The surface that this nanobody covered on its target, a bacterial HNH domain-containing protein, was made up of helices and neighbouring loops, with hydrophobic side chains lying among charged ones.

Target sequence: MSENSGLAIPKPQWKKKRKRHKQSILNTARGTCFLCARLHNDLREKYTEEHHIIFGSGQRDISEAEGLKVDLCLDHHRAGPEAVHNNQEMRELLCRIVQEEYEKSHTREEWMDISRKNYLE

Starting nanobody sequence: EVQLLESGGGEVQPGGSLRLSCAASGFTFSNYFMSWYRQAPGKQREWVSVIFWGGITNYAESVKGRFTISRDNAKNTLYLQMSSLRAEDTAVYYCAKQSLSALLPTDEKYNYWGQGTLVTVKP

Modelled complex:
């Protein structure tokens, strides 16, 4: 009686679009790794993954809600010596960058409320 | 609050050299990318060079090989060493605290600027 596809309505498994999916507040070019561009003037099209900049338990939702995210190539996301997953200095660099951008339209106090750390001083 | 003060401009003959300085205050200098721009009379301001906080540098093609950007984080000072100067290098040179999020040099919207120092290369 039970089948994997025997239910009345097998729903598509693709992700439903979030109603409030926030675009990144940082300037990005489609298919460009943010750190390749910013550090190395390398605008070549690459495979990229989305990285949520404010990293930690419960903070991924804040990064998404506020657009605190960038696209990174594998070398800068997970695999290389400059990868944010392997390099605290690179994580802090992105935090400084996104704090500066956020504070163009928000106060320092608002930044501290969501991030709990001042990376610019 | 953010203050940038350029110095070192002046008149020079073609082929000559000048060193520009930019004294910075009001921010943590070592945490920011610093740039030089220039503006000739009647023209749009153009980017000249950038130095990143890790010491990586980049230059506009028109000055590559002739200009050298450097910084001294202990003195909060940015430098531009100019050599082999040409008449087309005549401009007001501006030090800029570059926005960390700017992807391209032409993204000047949130830069802080000094007042500039005039460099004149005489014919």
């Amino acid at each position: 009686m039970s089948e994997n596809s025997g239910l009345a309505i097998p729903k598509p498994q693709w992700k439903k679009k979030r109603k409030r999916h926030k675009q990144s507040i940082l300037n990005t070019a489609r298919g460009t790794c943010f750190l390749c561009a910013r550090l190395h003037n390398d605008l070549r099209e690459k495979y990229t993954e989305e990285h949520h900049i404010i990293f930690g338990s419960g903070q991924r939702d804040i990064s998404e809600a506020e657009g605190l995210k960038v696209d990174l190539c594998l070398d800068h996301h997970r695999a290389g010596p400059e990868a944010v997953h392997n390099n605290q200095e690179m994580r802090e660099l992105l935090c400084r960058i996104v704090q500066e951008e956020y504070e163009k339209s928000h106060t320092r106090e608002e930044w501290m409320d969501i991030s709990r750390k001042n990376y610019l001083e | 609050e953010v203050q940038l003060l350029e110095s070192g401009g002046g008149e020079v003959q073609p082929g000559g050299s000048l060193r520009l300085s930019c004294a910075a205050s009001g921010f943590t200098f070592s945490n920011y990318f610093m740039s030089w721009y220039r503006q000739a009379p009647g023209k749009q301001r153009e980017w000249v060079s950038v130095i990143f906080w890790g010491g990586i540098t980049n230059y506009a093609e028109s000055v590559k090989g002739r200009f050298t950007i450097s910084r001294d984080n202990a003195k909060n000072t940015l430098y531009l060493q100019m050599s082999s100067l040409r008449a087309e290098d005549t401009a007001v040179y501006y030090c800029a605290k570059q926005s960390l999020s700017a992807l391209l040099p032409t993204d000047e919207k949130y830069n802080y600027w000094g007042q500039g120092t005039l460099v004149t290369v005489k014919p």

Residues are numbered sequentially along each chain, without an antibody numbering scheme. All structures and binding effects here were computed, and experiments would be needed to confirm them. Each trial made one or more replacements in the incumbent, the best design up to that point, within the binding loops CDR1, CDR2 and CDR3.

## Trial 1: N31P

Predicted affinity improved with N31P, which was kept. In CDR1, the asparagine had rested against target R96, whereas the proline met target L120. Proline offers a nonpolar ring to a leucine and also restricts the backbone, and either property may have helped.

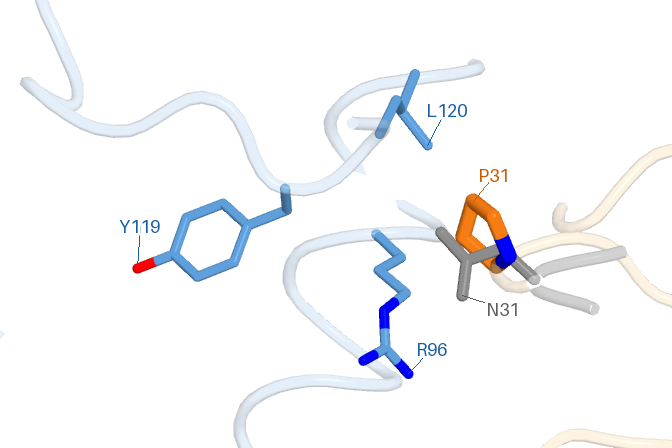
N31P near target R96, Y119 and L120, with the old side chain in gray, the new one in orange and target residues in blue. Each close-up shows one of several predicted models, with close polar atoms joined by dashes; some don't hold up in repeat predictions, and the text doesn't count them.

## Trial 2: Q98P

With Q98P, the modelled complex seemed far more loosely bound, and the incumbent stayed. The CDR3 glutamine had hydrogen-bonded to target R38, but the variant could not be placed reliably. Proline cannot make that side-chain bond and may also have distorted the loop.

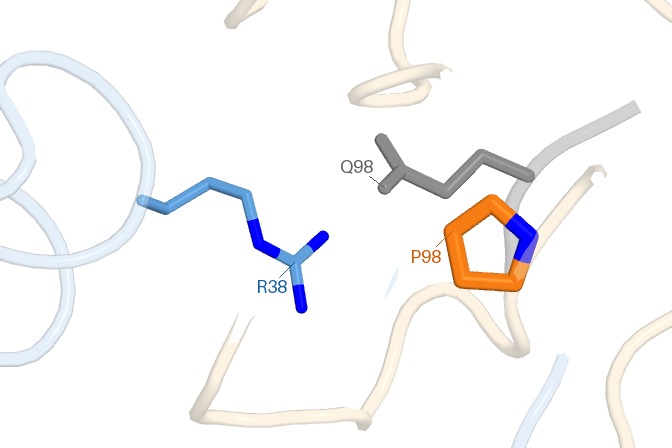
Q98P beside target R38.

## Trial 3: L104F

Relative to the incumbent, L104F weakened the predicted association and was dropped. The CDR3 leucine had nestled against target A37, N41 and L43, while phenylalanine only grazed A37, R38 and N41. Both side chains are hydrophobic, so the broad, flat ring was probably a poorer match in shape.

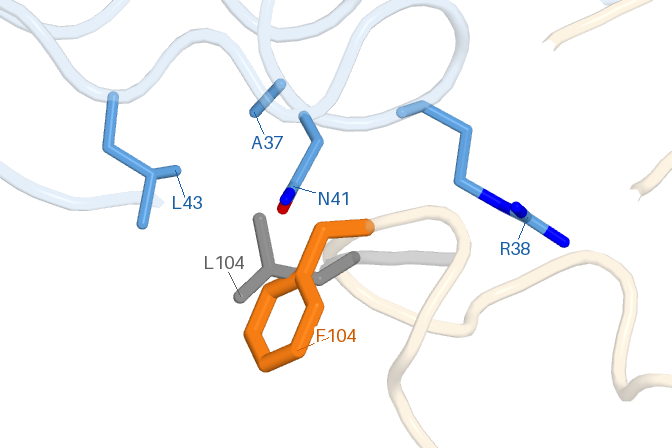
L104F among target A37, R38, N41 and L43.

## Trial 4: Y32F and Y110D

The computed interface with Y32F and Y110D was likely better than the incumbent's, and both were carried forward. In CDR1, Y32 had only brushed target E100 and L120, whereas phenylalanine, lacking the hydroxyl, settled against L120. In CDR3, a glancing contact between Y110 and target K104 became a salt bridge from the aspartate. Both changes made chemical sense, but their contributions could not be separated.

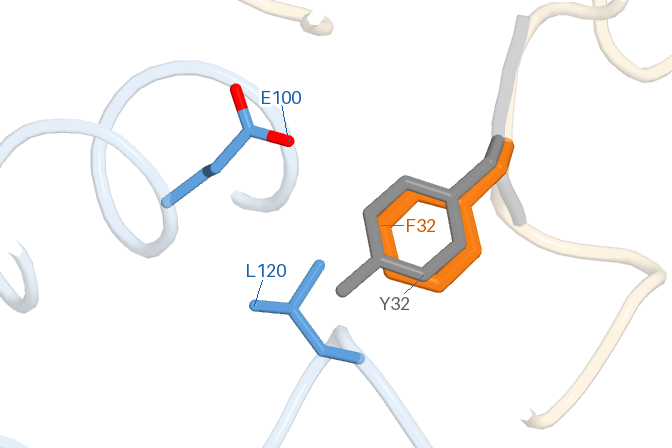
Y32F near target E100 and L120.

## Trial 5: P31N

P31N seemed to diminish predicted affinity, so the proline stayed. Restoring asparagine traded target L120 for R96 again, and an added contact between binder W53 and target L93 evidently did not compensate. The preference for proline thus held with either tyrosine or phenylalanine next to it.

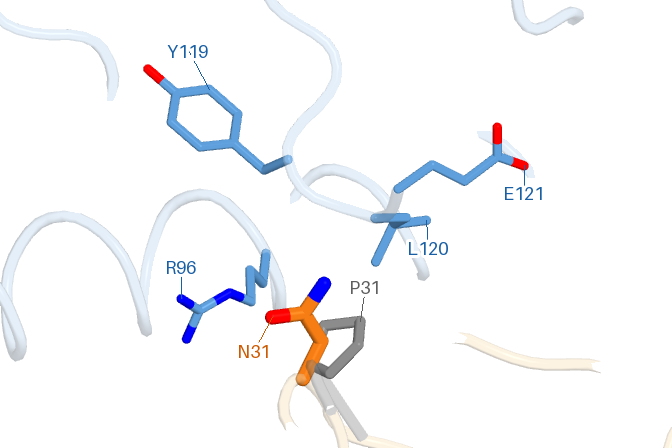
P31N with target R96, Y119, L120 and E121.

## Trial 6: T28W and A102D

Predicted affinity was severely compromised by T28W with A102D, and neither was kept. In CDR1, tryptophan retained the threonine's contact with target E121 and reached L120, but binder P31 and F32 both lost that leucine. In CDR3, position 102 kept its backbone hydrogen bond to target R38, and binder L104 gained one. The tryptophan may have displaced its neighbours, or the aspartate's charge may have been costly to accommodate.

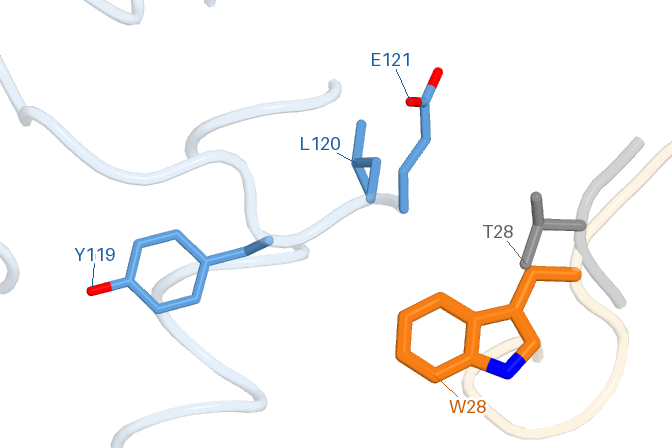
T28W near target Y119, L120 and E121.

## Trial 7: F52A

With F52A, the modelled complex seemed more loosely bound, and the incumbent stood. The CDR2 phenylalanine had leaned on target L39, whereas alanine made no consistent contact. Binder I56 picked up L39, but apparently could not make up for the hydrophobic surface removed.

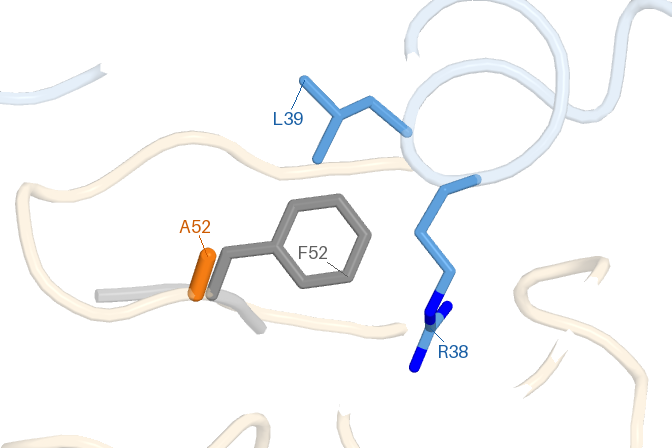
F52A beside target R38 and L39.

## Trial 8: F52L

Compared with the incumbent, F52L strengthened the predicted association and was adopted. Leucine preserved the contact with target L39, and neighbouring binder W53 gained target L39, M90 and L93, although binder P31 lost target L120. Read alongside F52A, this suggested that position 52 did best with enough bulk to reach the target while leaving the tryptophan room to settle.

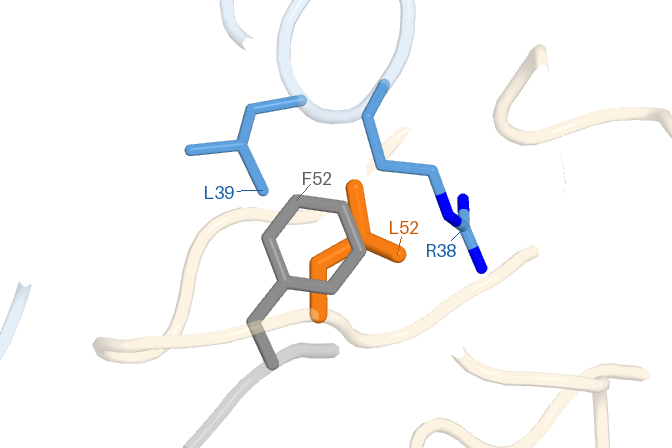
F52L beside target R38 and L39.

## Trial 9: W53S and L104F

The computed interface with W53S and L104F was likely far worse than the incumbent's, and the pair was discarded. Binder W53 had spanned target L39, E82, E89, M90 and L93, while binder L104 had touched target A37 and L43 and bonded through its backbone to R38. No dependable binding arrangement emerged for the variant. Shrinking the tryptophan plausibly uncovered a broad patch, but L104F had already been unfavorable alone, so W53S could not take all the blame.

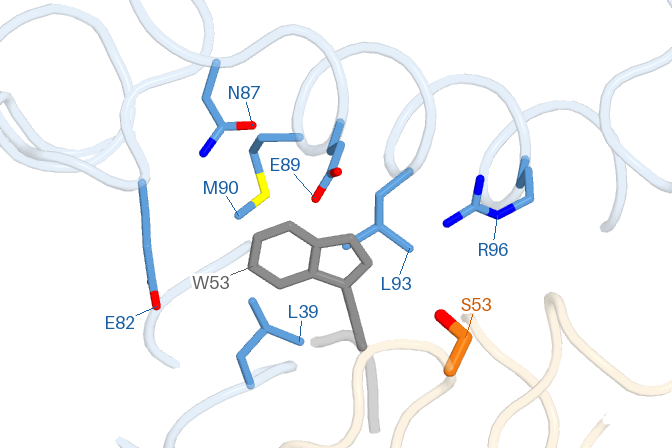
W53S laid onto the earlier design's pose, with target L39, E82, E89, M90 and L93 among the residues drawn.

## Trial 10: Q98D

Q98D appeared to reduce predicted affinity and was not retained. The shorter aspartate gave up the hydrogen bond to target R38 and only skimmed R38 and E100. Binder K97 gained a salt bridge to target E100, but binder S101 lost its hydrogen bonds to that residue, and binder F33 lost target L39. An acid near the target's glutamate may have unsettled this polar network.

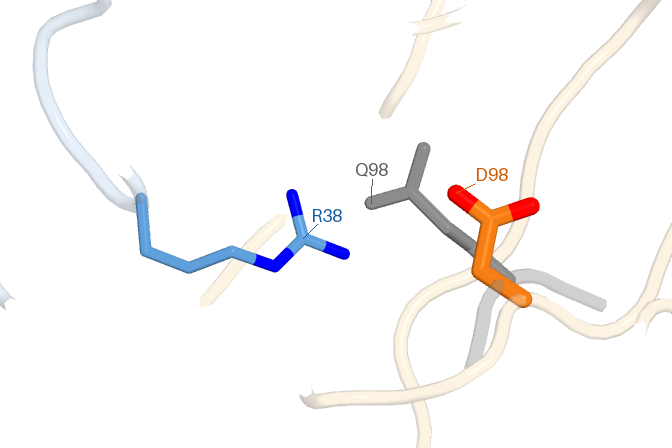
Q98D beside target R38.

## Trial 11: L100R and L104R

Predicted affinity fell sharply with L100R and L104R, leaving the incumbent in place. In CDR3, L100 had lain against target R96, I97 and E100, and L104 against target A37 and L43, both with backbone bonds to R38. The variant had no trustworthy placement. Long, positive side chains probably suited these leucine sites poorly, especially near the target's own arginines, though neither replacement was tested alone.

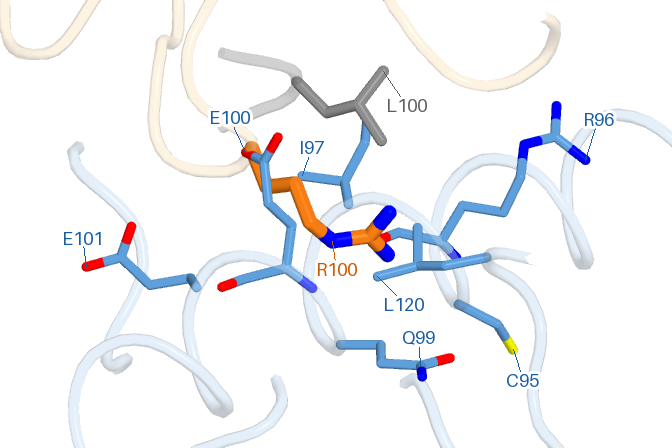
L100R laid onto the earlier design's pose, near target residues including R96, I97, E100 and L120.

## Trial 12: L100F

With L100F, the modelled complex seemed much more loosely bound, and leucine was retained. The ring kept target R96, I97 and E100 and added L120, but the backbone bond to target R38 disappeared. Binder F33 and W53 lost target L39, and W53 also exchanged target M90 for R96. The extra bulk may have shifted the nanobody, disturbing contacts beyond CDR3.

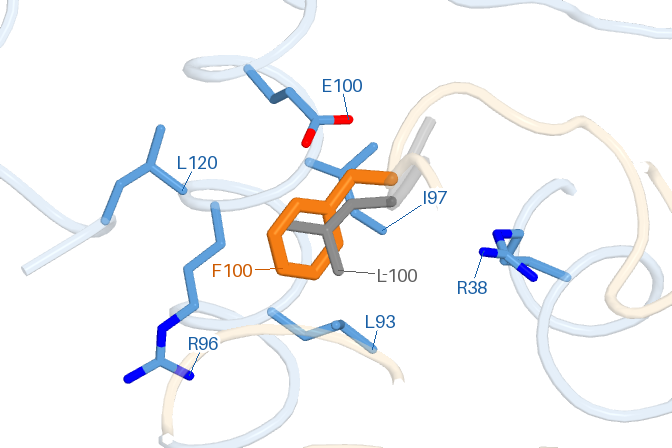
L100F among target R38, L93, R96, I97, E100 and L120.

## Trial 13: Q98E

Relative to the incumbent, Q98E greatly weakened the predicted association and was set aside. The hydrogen bond to target R38 became a salt bridge, which in isolation looked attractive. However, despite some new contacts elsewhere, binder W53 lost target L39 and M90, and binder I56 lost L39. The charge pair may have come at the expense of CDR2's hydrophobic fit.

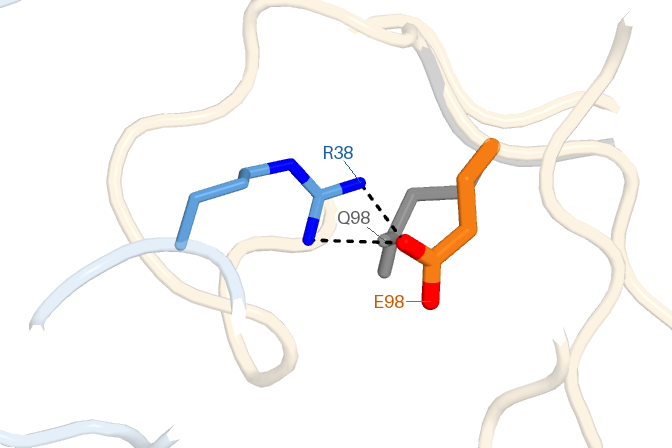
Q98E beside target R38.

## Trial 14: L103Y

The computed interface with L103Y was likely about equal to that of the incumbent, which stayed. The CDR3 leucine had contacted target N27 and T28, while tyrosine contacted N27, F34, A37 and L43. Both made a backbone-to-backbone hydrogen bond with target R38. The site apparently had room for a ring, but touching more residues brought no clear benefit.

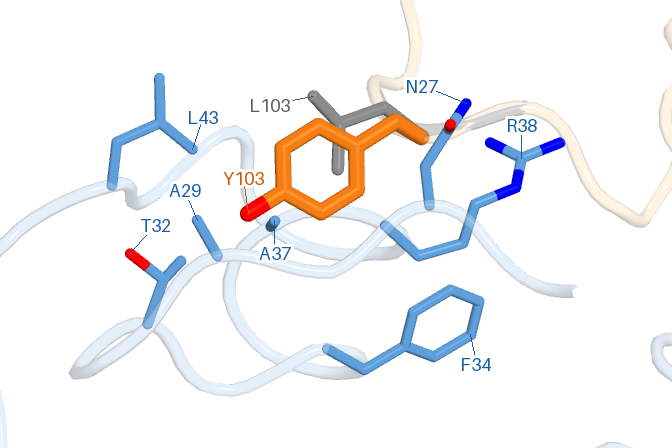
L103Y near target residues including N27, F34, A37, R38 and L43.

## Trial 15: L103D and D110E

Together, L103D and D110E seemed to diminish predicted affinity greatly, and both were dropped. Binder L103 had rested on target N27 and T28, and binder D110 had paired with target K104, but the variant's position was too uncertain for its contacts to be read. Placing a charge where leucine had sat was the more drastic change, although the longer acid at 110 could also have contributed.

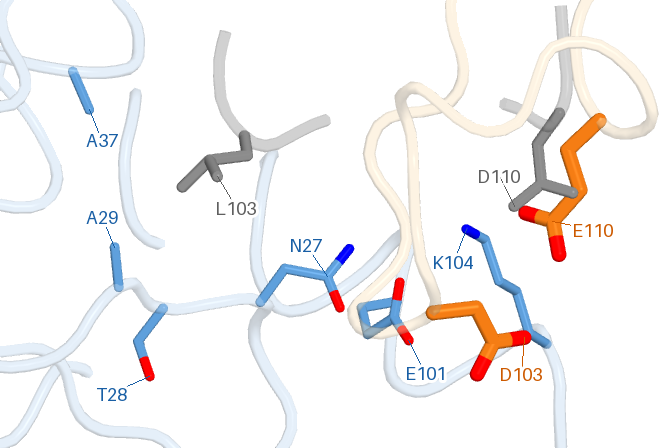
L103D and D110E laid onto the earlier design's pose, with target N27, T28, A29, A37, E101 and K104.

## Trial 16: L103I

Predicted affinity was heavily compromised by L103I, and the incumbent remained. Isoleucine kept target N27 and the backbone bond to R38 but lost T28. Farther away, binder W53 lost target L39 and M90, and binder I56 lost L39. Unlike leucine and tyrosine, isoleucine branches right beside the backbone, which may have altered the loop and with it the seating of CDR2.

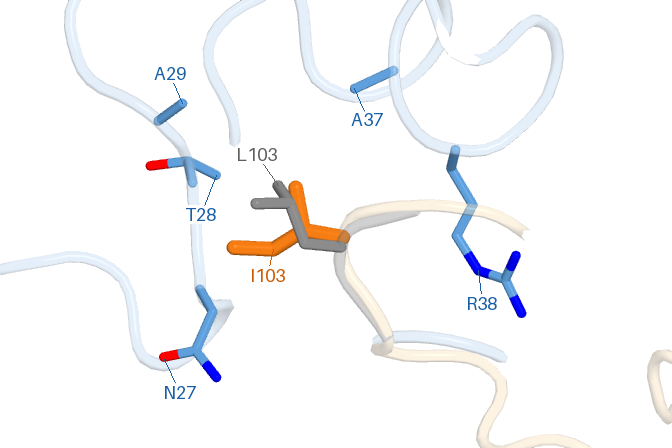
L103I near target N27, T28, A29, A37 and R38.

## The resulting design and the target's preferences

The best design overall came from trial 8. It carried N31P, Y32F, F52L and Y110D, had a confidently modelled interface, and was predicted to bind far better than the starting nanobody.

Final nanobody sequence: EVQLLESGGGEVQPGGSLRLSCAASGFTFSPFFMSWYRQAPGKQREWVSVILWGGITNYAESVKGRFTISRDNAKNTLYLQMSSLRAEDTAVYYCAKQSLSALLPTDEKDNYWGQGTLVTVKP

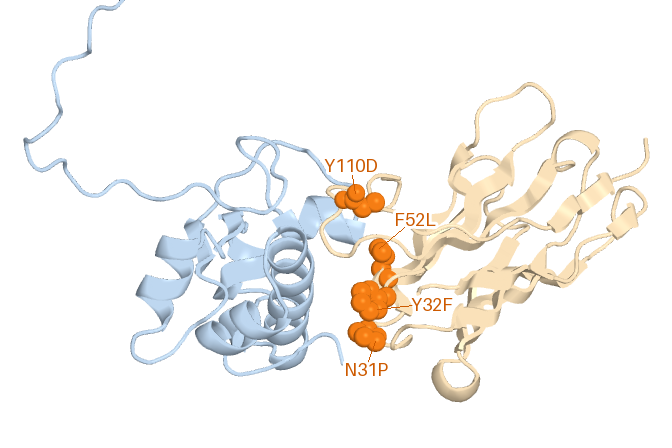
The whole final complex, with the target in pale blue, the binder in pale orange and the side chains that differ from the start as orange spheres.

The predictions favored a CDR3 that held target R38 through backbone hydrogen bonds and a neutral glutamine at binder position 98, while binder S99 and S101 bonded to the target helix bearing E100. Leucine was preferred at binder positions 100 and 104, and either leucine or tyrosine served at 103.

Around that core, they favored hydrophobic cover over target L39, M90 and L93, shared among binder F33, L52, W53 and I56, with a medium-sized side chain at 52. They also favored proline at binder position 31, and the combination of phenylalanine at 32 against target L120 with aspartate at 110 facing target K104.

The binder replacements to avoid, on these predictions, were proline or an acid at 98, phenylalanine at 100 or 104, isoleucine at 103 and alanine at 52. Charges at 100, 102, 103 and 104, tryptophan at 28, serine at 53 and glutamate at 110 were suspect too, though tested only in pairs. A new local contact was generally a poor trade when it cost W53 its hold on the target's hydrophobic patch.